# Shaping a nanobody interface on a VOC family protein

A tyrosine sits on a beta strand of the target, a bacterial VOC family protein. Tyrosine offers a partner both a flat ring to lie against and a hydroxyl for hydrogen bonding, and this one has nonpolar and acidic neighbours.

Target sequence: MTLKHISAISLFVEDLPASRAFYCAVFGVPVVYEDDNCAVVQFEHLLVNLLKVANAADIVAPGAVAPRDAGSRFQLSIWVADVDAVCAHLRQRGVAFHGPLDRPWGLRTINFVDPAGHSWEVGQQLNGTATAEPVS

The binder is a nanobody (VHH) of 120 residues, starting from this sequence: DVQLVESGGGLVQPGGSLRLSCAASGFIISVLDMGWFRQAPGKEREFIGSITIVIGETFYAVSEKGRFTISRDNSKNTLYLQMNSLRPEDTAVYYCAAFNPFFSGGKSYWGQGTLVTVSS

The two are predicted to dock like this:
């Protein structure tokens, strides 16, 4: 038995058509199953289950479903070769994001939210950039 | 739209073999739990076996006693039931089913069935 492979992440959403459209357009992922209550999209190594929030209570038990304005408790991250290309892609689709920002640990990152408020980060490994140079 | 279409039923002699197919559309076959069921005339629907999405594990009803094998072909989006050593008691309408595992109360989907008759 191994518990080292995450097979799926369920994201709770208020507007399923909007979330479905966002994931298909922004990430280019195919819908592999859908009904009136969920849309499941296929990332390379895991599924994302976009689930209407009204159906979430029993799958999170004994926990509770947080209200939309509760803030973030997790973030999803994707590493890419060229985060500036991702910025152009997001601008073309009208998606607001923070960054790009060169982090002290050598990543160039952006952050954005999906229609339901879930946090995403996209990062690029930098090689020996002058932007990490301390000001003296 | 999820649709399941069974085929491959027909008349077969006792001791014979038959392979049933379930062509799926509207979803990727590895994403839902799937199974085979049958219903003989005047009887309740009976579970034959299933295959899960997690690791493709198959589970069989004890009554099939190793004669039936479930498999899938992802390239054809098709689930199969291989039936060997058929007996007259196996005469039934055979159904393919798919089940949404992603929340409690998720939908189930059923095909229209294919008739298997085992007779001399």
């Amino acid at each position: 038995m191994t518990l080292k492979h995450i097979s799926a992440i369920s994201l709770f959403v208020e507007d399923l058509p909007a979330s479905r459209a966002f994931y298909c357009a922004v990430f280019g992922v195919p819908v592999v199953y859908e009904d009136d209550n969920c849309a499941v999209v296929q990332f390379e190594h895991l599924l994302v289950n976009l689930l209407k929030v009204a159906n979430a209570a029993d799958i999170v038990a004994p926990g509770a479903v947080a209200p939309r304005d509760a803030g973030s408790r997790f973030q999803l991250s994707i590493w890419v070769a060229d985060v500036d290309a991702v910025c152009a892609h997001l601008r073309q689709r009208g998606v607001a994001f923070h960054g790009p920002l060169d982090r002290p640990w050598g990543l160039r990152t952006i952050n954005f939210v999906d229609p339901a408020g879930h946090s995403w980060e996209v990062g690029q490994q930098l090689n020996g950039t002058a932007t990490a140079e301390p000001v003296s | 739209d999820v649709q399941l279409v069974e085929s491959g039923g027909g008349l077969v002699q006792p001791g014979g073999s038959l392979r049933l197919s379930c062509a799926a559309s509207g979803f990727i076959i590895s994403v839902l739990d799937m199974g085979w069921f049958r219903q003989a005339p005047g009887k309740e629907r009976e579970f034959i076996g299933s295959i899960t999405i997690v690791i493709g594990e198959t589970f069989y009803a004890v009554s099939e006693k190793g004669r039936f094998t479930i498999s899938r072909d992802n390239s054809k989006n098709t689930l199969y039931l291989q039936m060997n050593s058929l007996r007259p008691e196996d005469t039934a309408v055979y159904y393919c089913a798919a089940f949404n595992p992603f929340f409690s109360g998720g939908k189930s989907y059923w095909g229209q069935g294919t008739l298997v008759t085992v007779s001399s």

All structures and binding changes here come from computational prediction, with nothing measured at the bench. Numbering runs sequentially along each chain and follows no antibody scheme. Each candidate makes one or more swaps in the template, the best design so far, and is ranked against it.

## The CDR1 and CDR3 loops

The first candidate pairs V31K in the binder's CDR1 loop with Y109V in CDR3, and predicted affinity falls. One swap adds a long, charged side chain and the other removes an aromatic ring. Neither the starting design nor this candidate is placed reliably on the target, so contacts cannot explain the drop.

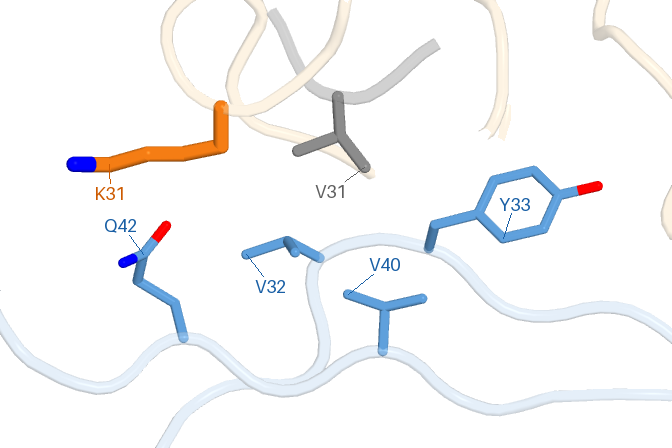
V31K near target V32, Y33, V40 and Q42, with the old side chain in gray, the new one in orange and target residues in blue. These views use one predicted model apiece and draw its polar contacts as dashes; the text goes by what most predictions agree on, which may be fewer bonds.

F102Q, in CDR3, ranks lower. Glutamine puts a flexible polar amide in place of a hydrophobic ring. The ring may be useful, although the binding geometry is uncertain with either residue.

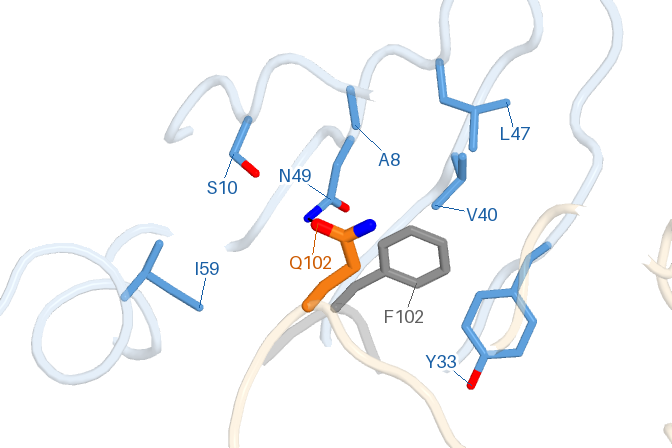
F102Q with target residues including Y33, V40, L47 and N49.

With S104F, further along CDR3, predicted affinity is essentially unchanged. Trading a small hydroxyl for a bulky ring does not settle how the nanobody sits, and serine stays.

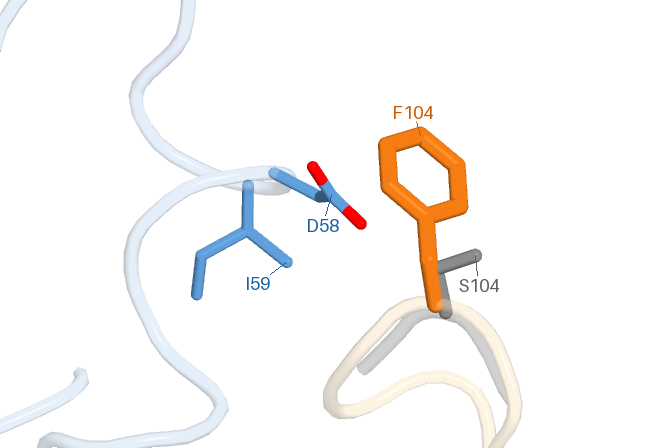
S104F beside target D58 and I59.

The CDR1 swap F27V ranks lower. Valine is still hydrophobic, so size or ring shape may matter here, but there are no dependable contacts to support that reading.

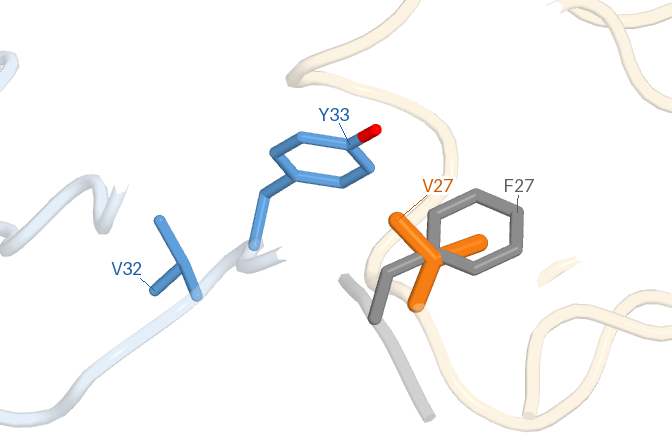
F27V near target V32 and Y33.

Combining N100F and Y109R in CDR3 makes predicted affinity fall. A small amide becomes a nonpolar ring, while a tyrosine gives way to a positive charge. The complex remains poorly defined, and the result does not separate the two effects.

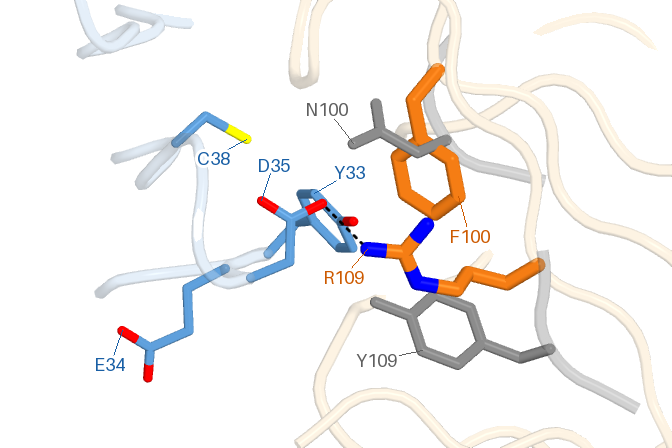
N100F and Y109R with target Y33, E34, D35 and C38.

N100L, made alone, also ranks lower. Leucine is roughly the size of asparagine, but its side chain cannot form hydrogen bonds, which hints that polarity matters here. There is still no trustworthy placement to inspect, and the starting design remains the template.

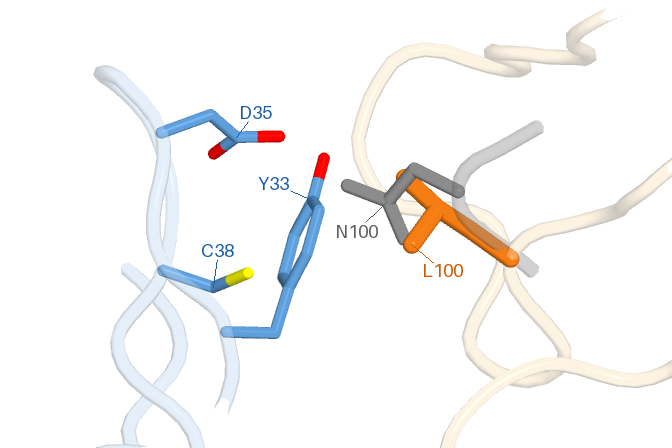
N100L near target Y33, D35 and C38.

## The middle and base of CDR3

Next comes F103Y, and predicted affinity rises sharply. Where the phenylalanine version had no well-defined position on the target, the binder's Y103 now hydrogen bonds to target D35 and N37. It also rests against those residues and against C38, L51 and N55.

The only chemical addition is a hydroxyl. A likely explanation is that the ring suits the nonpolar surface of C38 and L51, while the hydroxyl satisfies the polar groups beside them. Because hydrogen bonds are directional, they could help fix the loop's orientation. This candidate becomes the template.

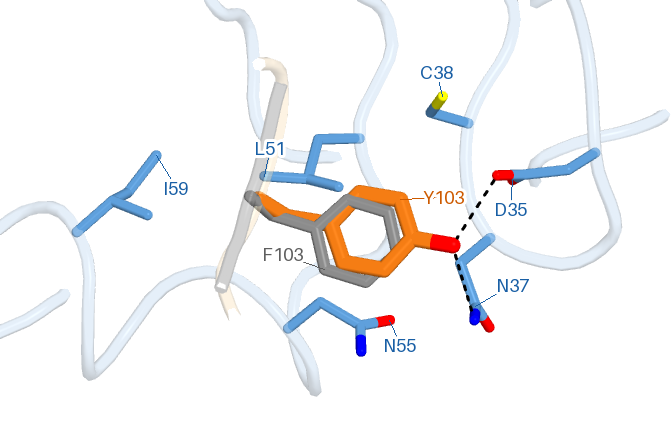
F103Y among target D35, N37, C38, L51, N55 and I59.

A candidate carrying V54S in CDR2 and Y103W ranks lower. The binder's V54 only grazes target S7, whereas serine forms a hydrogen bond to target H5. Tryptophan stays against target N37, L51 and N55, but gives up the hydrogen bonds to D35 and N37 and the packing with D35 and C38. That loss plausibly outweighs the new bond, though neither swap is tested alone.

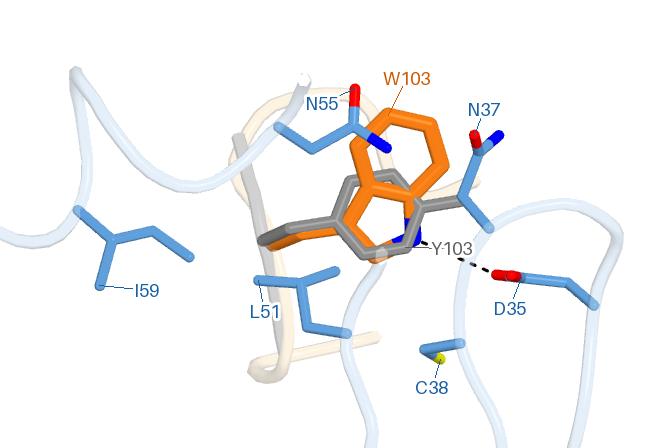
Y103W among target D35, N37, C38, L51, N55 and I59.

When N100F is made by itself, predicted affinity falls steeply. In the template, the binder's N100 lies against target Y33 and hydrogen bonds to both Y33 and D35. With phenylalanine, the nanobody no longer has a reliable placement. Together with the earlier leucine result, this suggests that the position needs a compact polar group, for which hydrophobic bulk is a poor substitute.

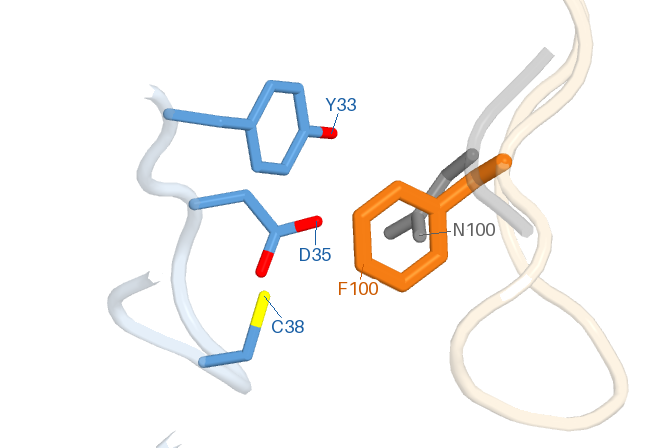
N100F beside target Y33, D35 and C38.

F99K, at the base of CDR3, ranks higher. Neither phenylalanine nor lysine makes persistent contact with the target, so the contacts do not explain the gain. An indirect effect on the loop is possible. K99 joins Y103 in the template.

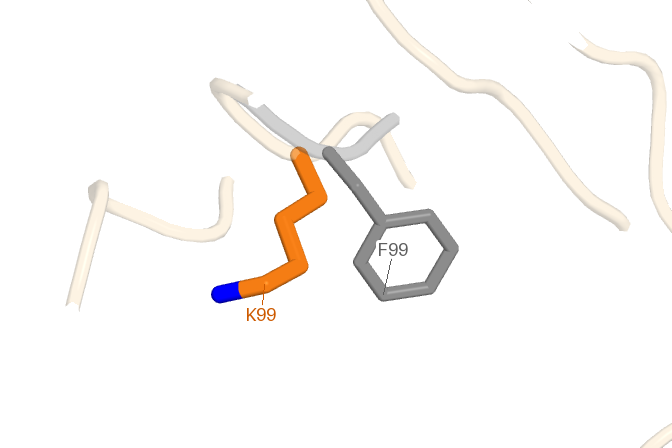
F99K, with no target residue near enough to be drawn.

## CDR1 and the target strand at V32

I28W in CDR1 arrives together with I53A in CDR2, and predicted affinity rises. The binder's I28 touches target V32, and their backbones share a hydrogen bond. Tryptophan preserves both interactions and spreads its broader surface onto target P30 and Q42. Binder position 53 has no lasting contact before or after. The extra packing is a tempting explanation, but the paired result cannot assign credit. Both swaps enter the template.

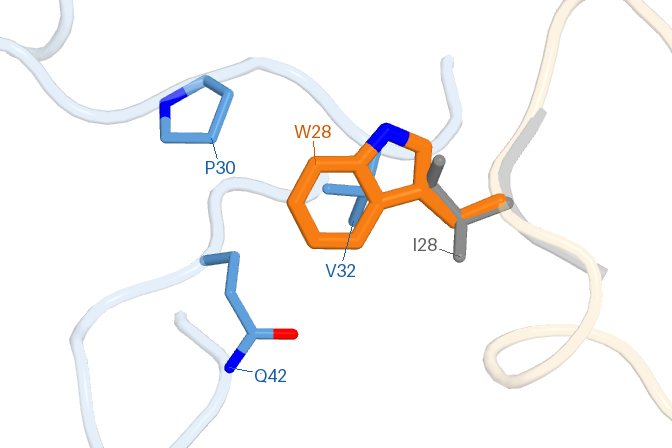
I28W with target P30, V32 and Q42.

W28A leaves the ranking about level. Alanine loses the reach to target P30 and Q42 but keeps the V32 contact and the backbone hydrogen bond, which requires no particular side chain. The large ring therefore seems dispensable, and the previous gain may owe something to I53A or to removing isoleucine from position 28. The template keeps W28.

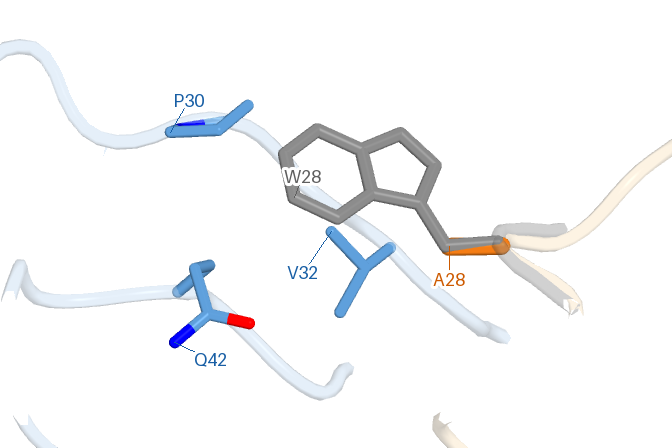
W28A with target P30, V32 and Q42.

## The surface around target Y33

Predicted affinity falls with the CDR3 swap Y109I. The binder's Y109 leans on target Y33 and hydrogen bonds to it, while isoleucine makes no consistent contact. The hydrogen bond from binder S104 to target D58 also disappears. Tyrosine may thus both engage the target and support the shape of the loop, a reading compatible with the earlier pairs containing valine or arginine here.

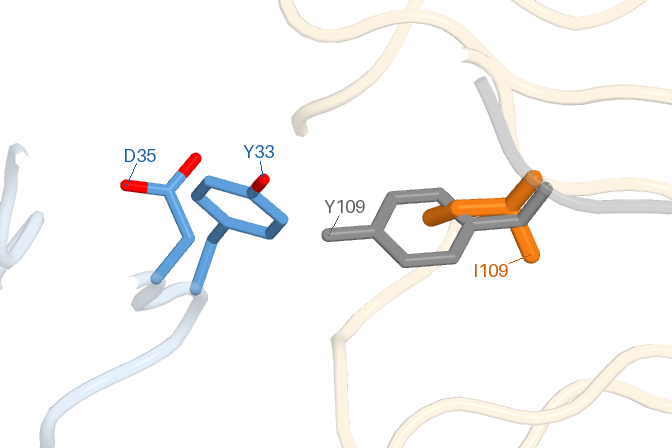
Y109I near target Y33 and D35.

The neighbouring swaps F102M and Y103W together rank far lower. The binder's F102 nestles among target Y33, V40, L47 and N49, with a backbone hydrogen bond to N49. Methionine retains only the packing against N49. Tryptophan at 103 reaches target I59 but again lacks tyrosine's hydrogen bonds to D35 and N37.

Elsewhere, binder N100 loses its hydrogen bonds to target Y33 and D35, while binder K107 comes to rest against D35. The pair appears to disturb the seating of CDR3 more widely, though each swap's share is unknown.

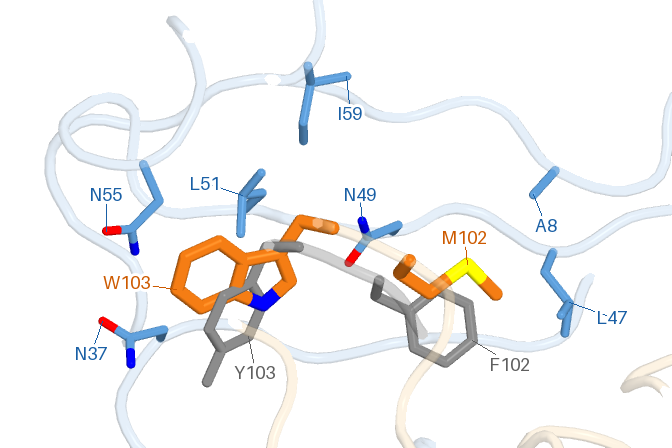
F102M and Y103W with target residues including N37, L47, N49, L51, N55 and I59.

Pairing V54Y in CDR2 with F102A brings a large fall in predicted affinity. In the template, V54 only brushes target S7 and L47, while F102 covers the patch around V40. The candidate has no dependable binding geometry. Alanine would leave that patch uncovered, which fits the other losses involving position 102, but crowding by the new tyrosine could also contribute.

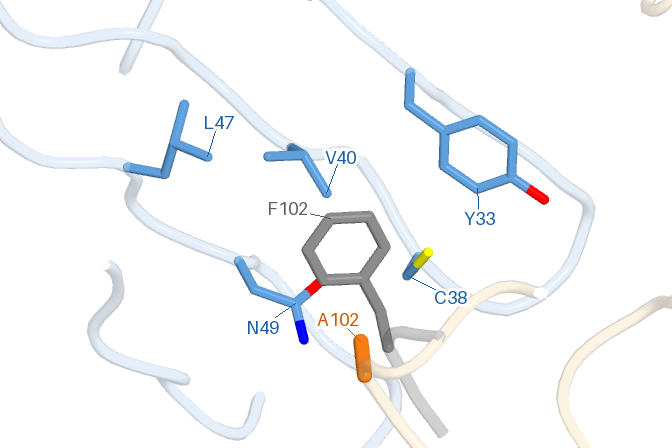
F102A with target Y33, C38, V40, L47 and N49.

F27E, in CDR1, ranks lower. The binder's F27 lies against target Y33, whereas glutamate finds no stable partner. Its neighbour W28 also loses contact with target P30 and V32, including the backbone hydrogen bond. Since valine ranks lower here too, the phenyl ring may be what holds this stretch of CDR1 against the target strand.

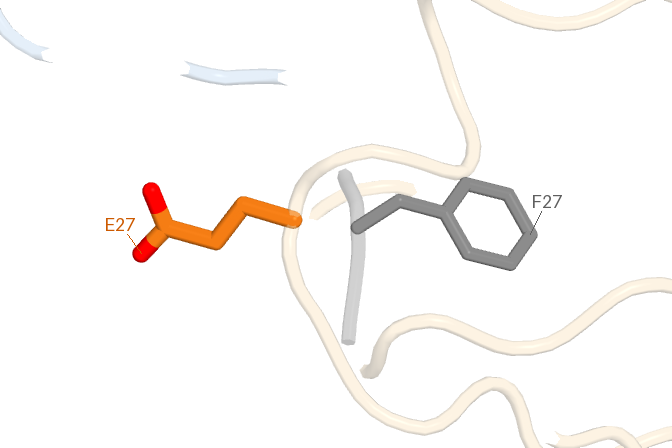
F27E, with the old binder overlaid on the new pose and no target residue close enough to draw.

## The interface as a whole

The best design carries I28W, I53A, F99K and F103Y. It ranks far higher than the start, and its interface is predicted with confidence.

Final sequence: DVQLVESGGGLVQPGGSLRLSCAASGFWISVLDMGWFRQAPGKEREFIGSITAVIGETFYAVSEKGRFTISRDNSKNTLYLQMNSLRPEDTAVYYCAAKNPFYSGGKSYWGQGTLVTVSS

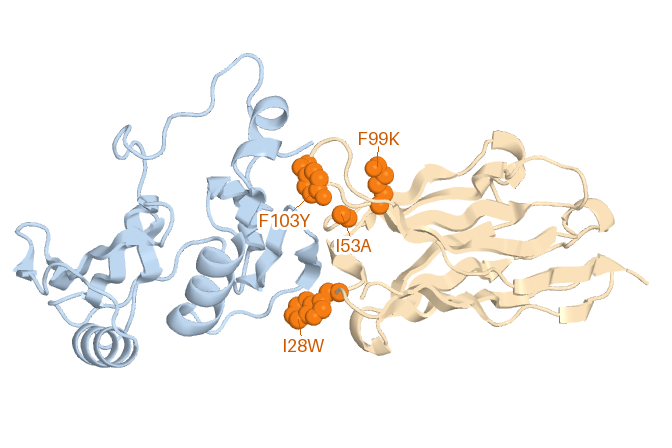
The final complex, with the target in pale blue, the binder in pale orange and side chains that differ from the start as orange spheres.

The predictions favor a binder that surrounds target Y33. Binder F27, N100, F102 and Y109 all meet it, joined by L32 and the framework residue V2. Among the residues tried, the preferred set is phenylalanine at 27 and 102 for broad nonpolar packing, asparagine at 100 to bridge target Y33 and D35, and tyrosine at 109 for both packing and hydrogen bonding. The clearest single gain comes from tyrosine at 103, whose hydroxyl appears well matched to target D35 and N37.

At the edges, binder position 28 bonds to target V32 through its backbone and accepts a small or large side chain. Binder S104 bonds to target D58, though its importance is unproven. Lysine at 99 is favored without a steady target contact, and alanine at 53 is supported only as part of a pair.

The predictions argue against making position 100 hydrophobic or removing the rings at 27, 102 and 109. Both candidates with tryptophan at 103 also rank lower, each alongside another swap. Added bulk appears to be a poor trade on this target when it costs the hydrogen bonds around Y33, D35 and N37.